Mutating an antibody Fv against the GRAM domain of Aspergillus oryzae sterol 3-beta-glucosyltransferase

The target is the GRAM domain of sterol 3-beta-glucosyltransferase from Aspergillus oryzae: RFRAHFALPSTERLQATYYAYLHRVLPLYGKIYISQKKLCFRSLIPGTRTKLILPLKDIENVEKEKGFRFGYQGLVIIIRGHEELFFEFNTADARDDCAVTVHQ

The starting binder has a heavy chain (HC) and a light chain (LC), each numbered sequentially: VH: EVQLVQSGAEVKKPGSSVKVSCKASGGTFRLSAISWVRQAPGQGLEWMGVIAPKYGEKDYAQKFQGRVTITADESTSTAYMELSSLRSEDTAVYYCARSDRPYRPDLFAYWGQGTLVTVSS VL: NFMLTQPHSVSESPGKTVTISCTRSSGSIDGNYVQWYQQRPGSAPTTVIYRDNKRLSGVPDRFSGSIDSSSNSASLTISGLKTEDEADYYCQSLEYPPFGVVFGGGTKLTVL

Predicted complex (target, then binder):
């Protein structure tokens, strides 16, 4: 369950989920969860335990970017303090929908 | 402004190893990706590998897998490339190159001055 | 596994325009960004163009980059040529999977 994966309070309502690759240098397949106040990610690759939780209020902007593979679409999450996260989606529709949801 | 300053030229014998340093100033070292690129005399550019210091994640070109080790030290903002089992064909200028985005390690914005490594008997 | 093929040399007169091509042998040129680097004799490379067509800060606007999907190639165009533009120019793109950085063979630009 969303809240159990990230130890979030019962008042944190899930709004959308997306399958995506988190890039640090190399892609890591996983699932994005967007709630009222958080953007969360967990890896889905067996044997990996990568999780992150990002308050939406800390996001300054999002930008479109190319993925590593032809046809894949990237979204850069720009965080207050100059840190950036990069997510790669296999469709533009999923990437664009995620970008809209982050702004809301 | 970001600057990359590399260690001085080296002369090495076949079969030995060399370790070249690349000290970064300016920008945020932990949020970057540092690649190593070499250029043999009169030849083009050849990518060797990359490290992202924040994550300790690294990747090597297949040609150098098993001979190259790339490391980083955040406390000194310095990246290192070590090449072992040196041969005469490893004679080259070795460059470090920096991307300010670890997720786009292919976007080199800054280059070090280069380090000549000469391998001869 | 792909190659980026550049002409060995190009030349043109000061004030004129030159275009340096960079053709990808397999896979789509659109699939990843193309970068362009300038290397003057005895010096380290410097970045001119990144993300296909963006100039690095401090690069004159007479340098531009473009992509031609139909010929599967990228181009660096230098207008208003100056003698200081005489250098070797390299294109570069990303390979994945596995991750790799691929450079073109380089083009020597002579300004006559």

All structures and outcomes here come from comparing computed models of the complex, and none is measured.

The first candidate carries HC Y103K. This CDR-H3 tyrosine rests on target H23, V76, E84 and F86, and hydrogen-bonds to E84 and, backbone to backbone, to R24. With HC Y103K, predicted affinity decreases, so the starting design remains the running best. Lysine touches target F86 and bonds to the H23 backbone, but loses the other contacts. A flexible, charged chain probably covers this strand surface less well than a broad ring.

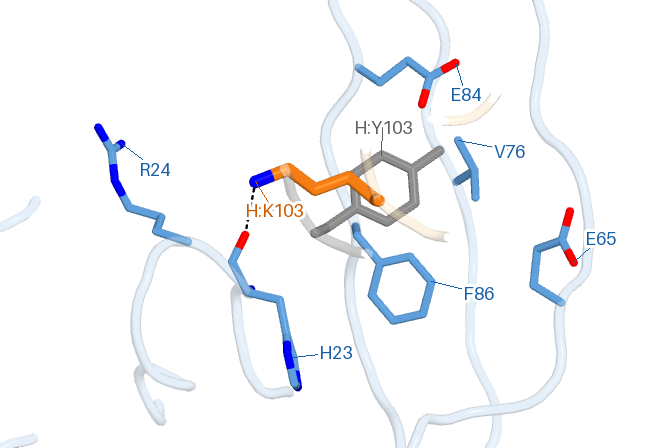
HC Y103K, with the old side chain in gray, the new one in orange, and target residues including H23, V76, E84 and F86 in blue. Dashes in these pictures mark polar contacts in a single prediction; the discussion ignores those that don't recur across predictions.

The next candidate pairs HC P102V with LC L94F. The proline grazes target R24 and V25, while the CDR-L3 leucine lies against target F68. The variant's modelled interaction keeps about the strength of the running best, and neither mutation is adopted. Phenylalanine still meets target F68, now joined by HC P105, and HC E57 gains a bond to the target L26 backbone. HC Y103 loses its hydrogen bonds and its packing against target H23, so gains and losses may cancel.

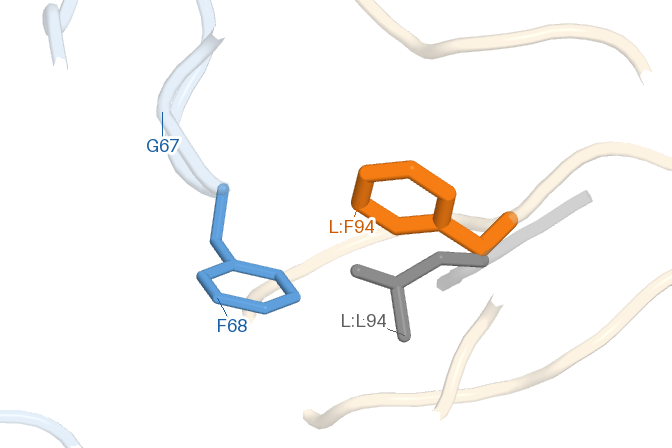
LC L94F beside target G67 and F68.

HC Y103M gives an uncharged replacement to the tyrosine that spans target H23, V76, E84 and F86. If we introduce it, we expect looser binding, so the tyrosine stays. Methionine reaches target E84 and F86 but misses H23 and V76 and makes no hydrogen bond. As with lysine, a flexible chain seems a poor substitute for the ring.

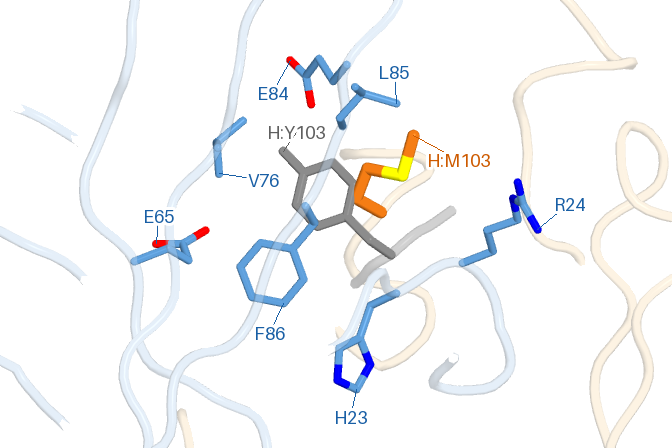
HC Y103M among target H23, V76, E84 and F86.

LC Y33Q alters a CDR-L1 tyrosine that lies along target E65 and K66, hydrogen-bonding to E65 and the K66 backbone. The mutation is predicted to make a looser binder than the running best and is dropped. Glutamine preserves only the E65 bond, and LC Y96 and F99 lose touch with target F68. The ring's packing probably matters more than that bond.

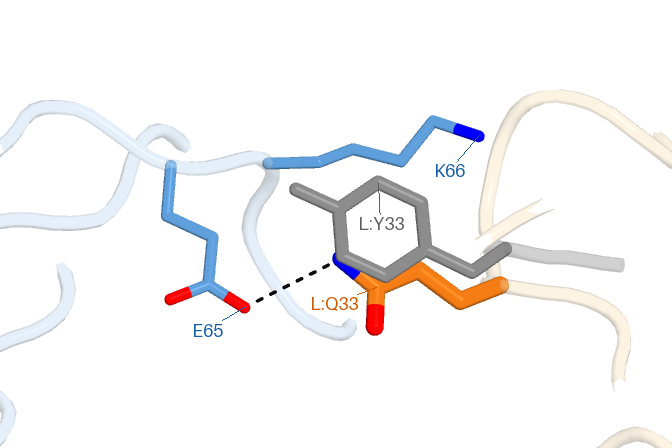
LC Y33Q beside target E65 and K66.

We next evaluate HC R104Y with LC R51H. The HC arginine touches target F68 and bonds to the K66 backbone, and the LC arginine forms a salt bridge with target E65. This candidate is computed to bind about as strongly as the running best, which stands. The tyrosine settles against target E65 and F86, while the histidine only brushes E65. New packing may offset the lost polar contacts, though the mutations cannot be judged separately.

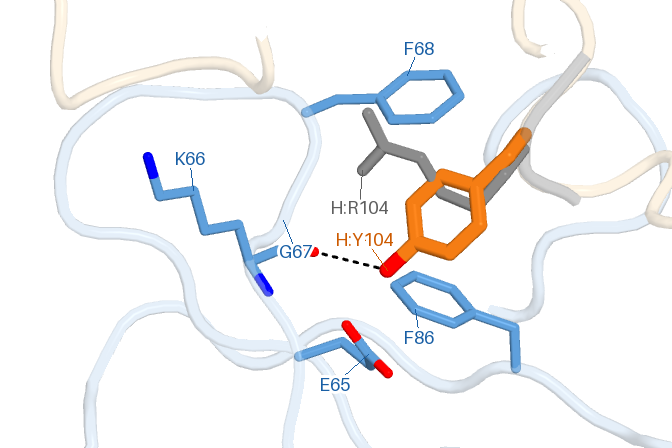
HC R104Y with target E65, K66, F68 and F86.

LC D30V changes a CDR-L1 residue whose backbone bonds to target K66. With this mutation, predicted affinity stays put, and the aspartate is retained. Valine keeps the bond, which needs no particular side chain, and adds contact with target F70 to no evident benefit.

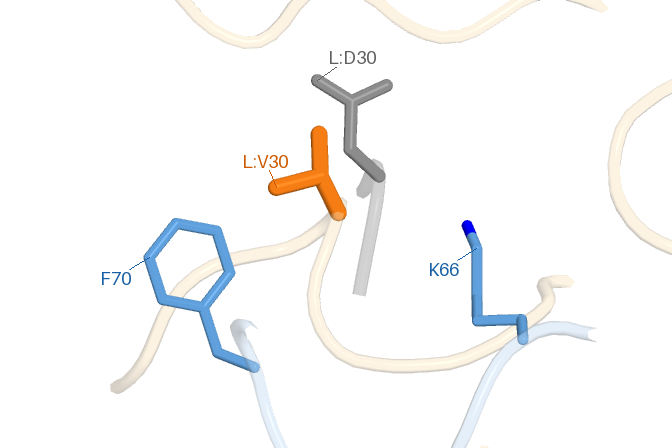
LC D30V near target K66 and F70.

LC G31I adds a side chain where glycine only skims the target loop from G67 to F70. The variant's modelled interaction gains strength, making it the running best. Isoleucine lies against target R69 and F70, probably supplying nonpolar surface that glycine lacks. Elsewhere, HC R104 gains a salt bridge to target E65 and HC E57 a bond to the target L26 backbone, while LC S28 leaves target F70 and LC Y33 loses its E65 bond.

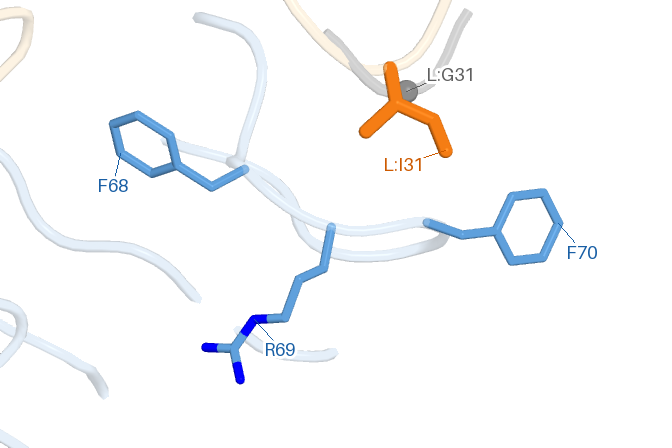
LC G31I with target F68, R69 and F70.

On this background, LC D52L replaces the CDR-L2 aspartate that pairs with target K66. If we introduce it, we expect looser binding, and it is set aside. Leucine finds no lasting contact, so the likely cost is the lost salt bridge.

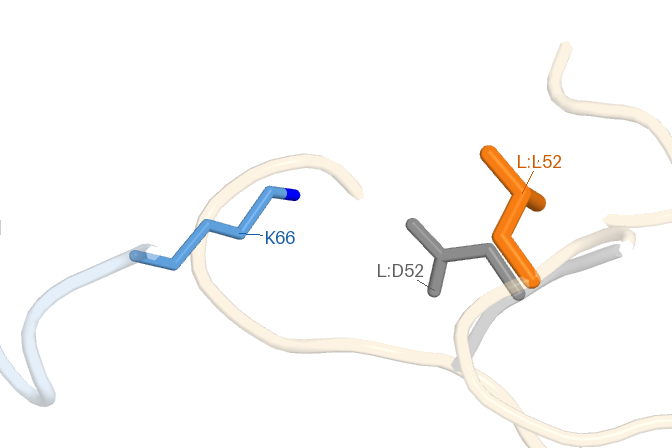
LC D52L near target K66.

HC K54R exchanges the CDR-H2 lysine that pairs with target E83. The binder is predicted to be neither tighter nor looser than the running best, so lysine stays. Arginine forms the same salt bridge, suggesting that either positive side chain serves.

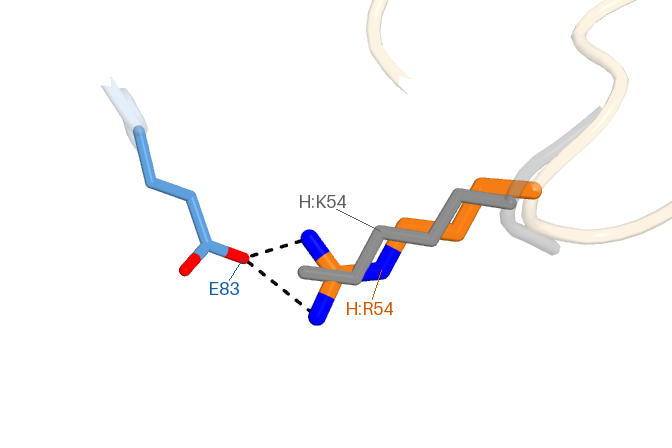
HC K54R near target E83.

We now evaluate HC R104N. In the running best, this arginine lies against target E65 and F68, pairs with E65 and bonds to the K66 backbone. The candidate is computed to bind far more weakly and is discarded. It cannot be placed reliably on the target, so its contacts are unknown. Since tyrosine is tolerated here alongside LC R51H, lost reach and bulk may matter more than lost charge.

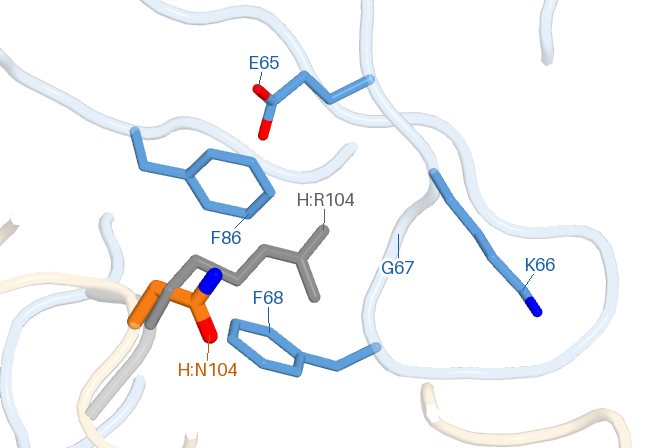
HC R104N with target E65, K66, F68 and F86.

Another candidate combines HC P102L and HC Y103H. The proline skirts target R24 and V25, and the tyrosine covers target H23, V76 and F86 while bonding to R24 and E84. With both mutations, predicted affinity decreases sharply, and neither is kept. Leucine makes only glancing contact. Histidine touches target V76 and F86 and bonds to E65 and E84, but gives up H23 and R24, and HC R104 loses its salt bridge. The smaller ring may seat the loop differently, although the leucine could also be responsible.

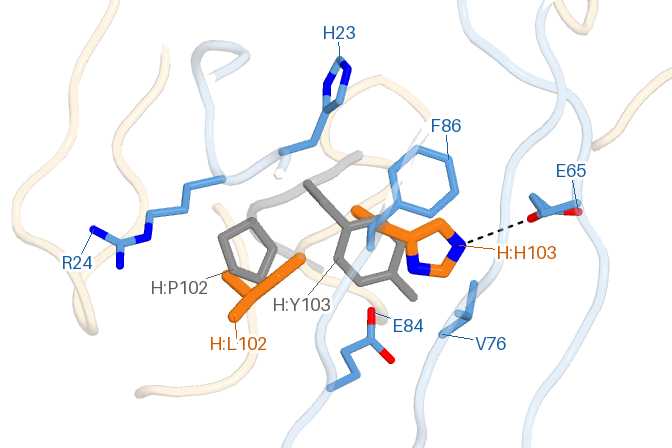
HC Y103H and HC P102L with target H23, R24, E65, V76, E84 and F86.

HC E57W replaces a CDR-H2 glutamate that forms a salt bridge with target R24 and bonds to the backbone of V25 and L26. The variant's modelled interaction loses much strength against the running best, so glutamate stays. No dependable binding geometry emerges. Tryptophan is bulky and can neither pair with arginine nor accept hydrogen bonds as a carboxylate does, which plausibly explains the loss.

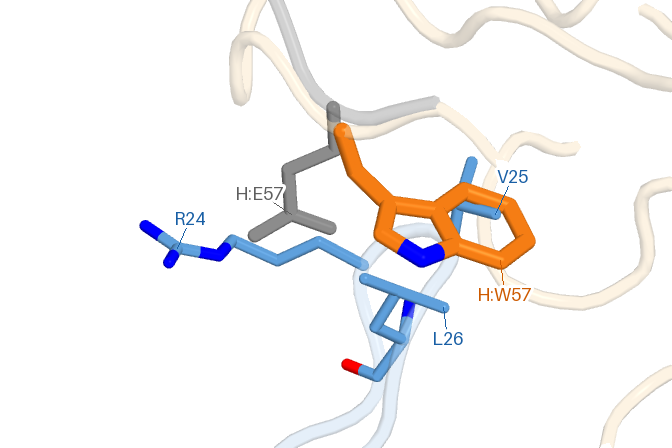
HC E57W, laid onto the earlier design's pose, with target R24, V25 and L26.

HC V50F enlarges a CDR-H2 residue that scarcely reaches target V25. If we introduce it, we expect much looser binding, and it is rejected. Phenylalanine gains no stable target contact, while HC Y103 loses its hold on target H23 and R24, and HC E57 no longer lies against R24. The ring may crowd the neighboring binder loops.

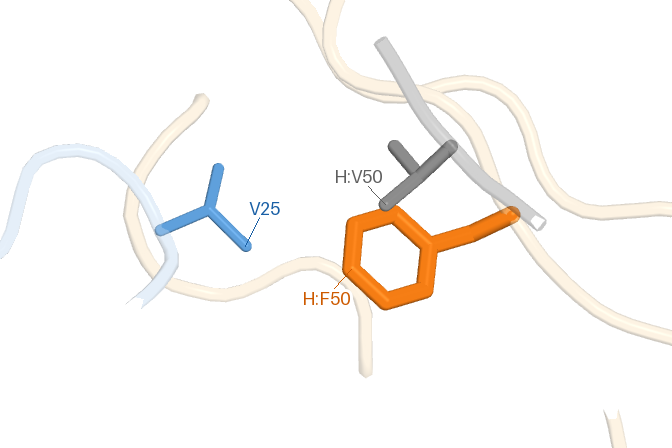
HC V50F near target V25.

HC R101S and HC Y103F come together in the next candidate. The arginine pairs with target E84, and the tyrosine bonds to target E84 and R24 while covering H23, V76 and F86. The pair is predicted to make a far looser binder than the running best and is dropped. The complex is too uncertain to assign contacts. Both mutations remove groups that engage target E84, a possible cause, but neither can be blamed alone.

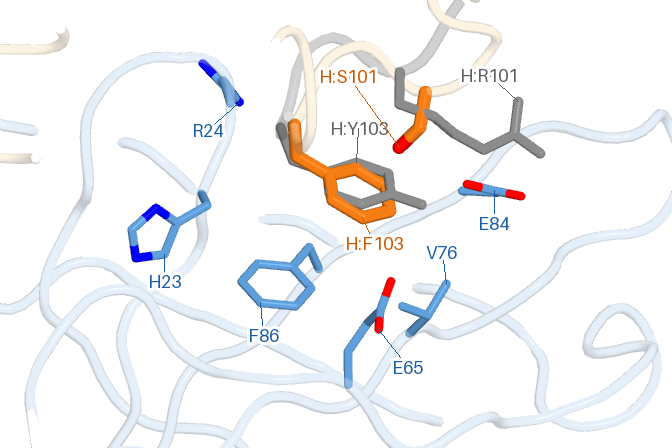
HC Y103F and HC R101S with target H23, V76, E84 and F86.

We next evaluate LC L94Q, at the leucine beside target F68. This candidate is computed to bind more strongly and becomes the running best, retaining LC G31I. Glutamine still touches target F68, while LC N32 bonds to the F68 backbone, LC Y96 reaches target H23 and HC E57 regains target V25. The amide makes no hydrogen bond to the target, so it may act indirectly by settling nearby loops.

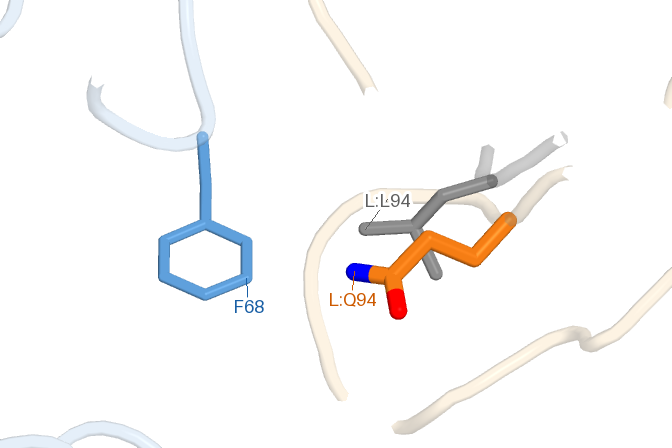
LC L94Q beside target F68.

HC A52G is then combined with HC D106E. The CDR-H2 alanine grazes target V25, and the CDR-H3 aspartate has no persistent target contact. With these mutations, predicted affinity increases, and both join the running best. Glycine remains at the edge of target V25, glutamate just reaches target F68, and HC E57 shifts its packing from target V25 to L26. These small changes do not explain the gain or show which mutation supplies it.

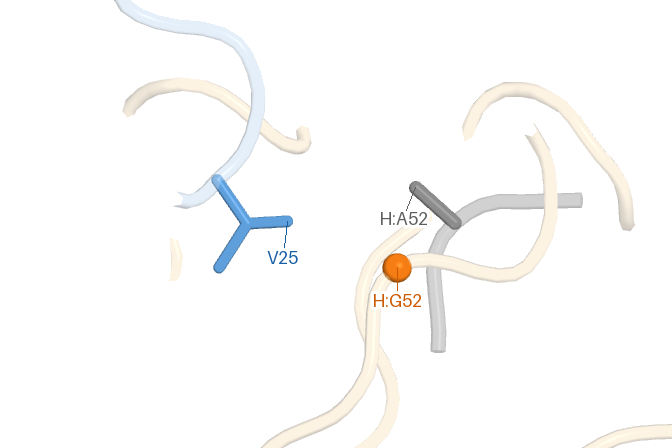
HC A52G near target V25.

HC D59Q alters a CDR-H2 aspartate resting on target L26. The variant's modelled interaction keeps roughly the strength of the running best, which is unchanged. Glutamine only brushes target L26, and HC K54 loses its salt bridge to target E83, suggesting that neither contact is decisive.

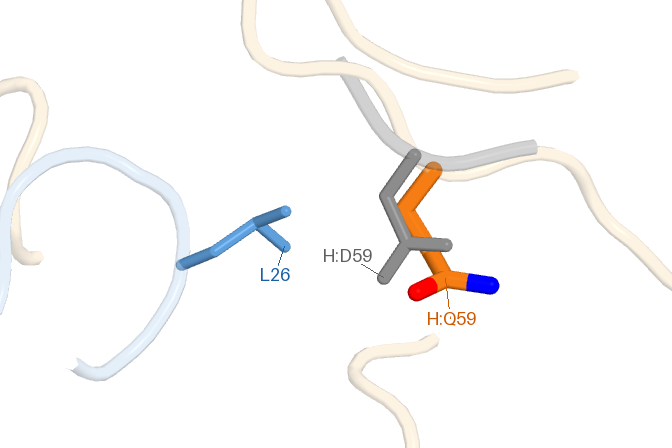
HC D59Q beside target L26.

HC A33L enlarges a CDR-H1 alanine at the fringe of target V25. If we introduce it, we expect looser binding, so alanine stays. Leucine merely skims target R24 and V25, while HC E57 loses its packing and backbone bond with target L26. The added bulk probably displaces that glutamate.

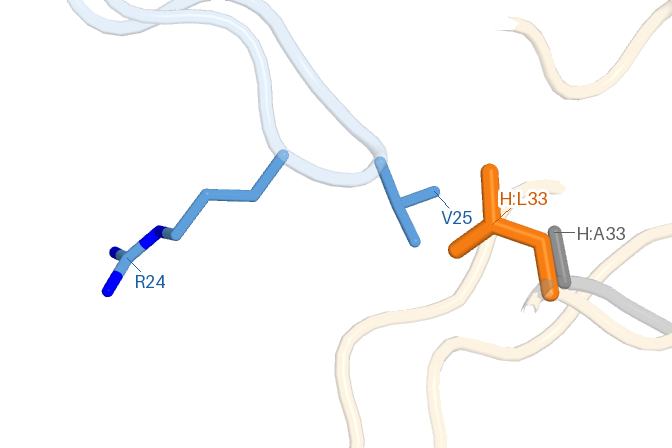
HC A33L near target R24 and V25.

The best design overall carries HC A52G, HC D106E, LC G31I and LC L94Q. Its interface is modelled with confidence, and it is predicted to bind far more strongly than the start: VH: EVQLVQSGAEVKKPGSSVKVSCKASGGTFRLSAISWVRQAPGQGLEWMGVIGPKYGEKDYAQKFQGRVTITADESTSTAYMELSSLRSEDTAVYYCARSDRPYRPELFAYWGQGTLVTVSS VL: NFMLTQPHSVSESPGKTVTISCTRSSGSIDINYVQWYQQRPGSAPTTVIYRDNKRLSGVPDRFSGSIDSSSNSASLTISGLKTEDEADYYCQSQEYPPFGVVFGGGTKLTVL

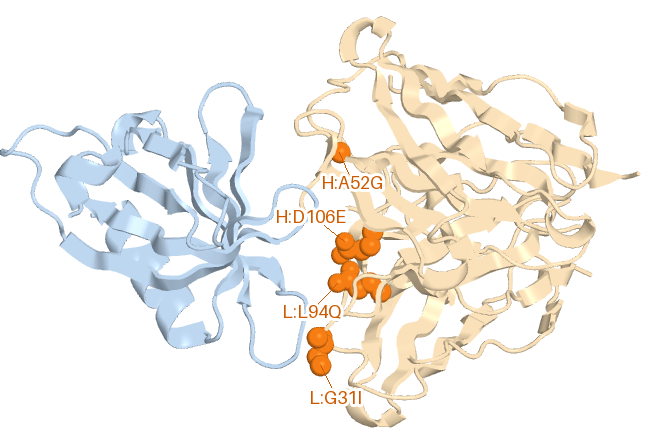
The whole final complex, with the target in pale blue, the binder in pale orange and the side chains that differ from the start as orange spheres.

The predictions favor a binder that covers the target's strands with large side chains and answers its charges. That means tyrosine at HC 103 over target H23, V76 and F86, tyrosine at LC 33 along target E65 and K66, and a long side chain such as arginine at HC 104. Acidic residues suit HC 57, facing target R24 and the adjoining backbone, and LC 52, facing target K66. HC R101 is probably worth keeping opposite target E84, although it is never changed alone, and HC 54 accepts lysine or arginine.

At the target loop from F68 to F70, the predictions favor isoleucine at LC 31 and glutamine at LC 94. HC G52 and HC E106 are supported only as a pair. The changes to avoid are bulk at HC 33 or HC 50 near target V25, flexible replacements for the HC 103 and LC 33 tyrosines, a short side chain at HC 104, and hydrophobic replacements for the HC 57 and LC 52 carboxylates.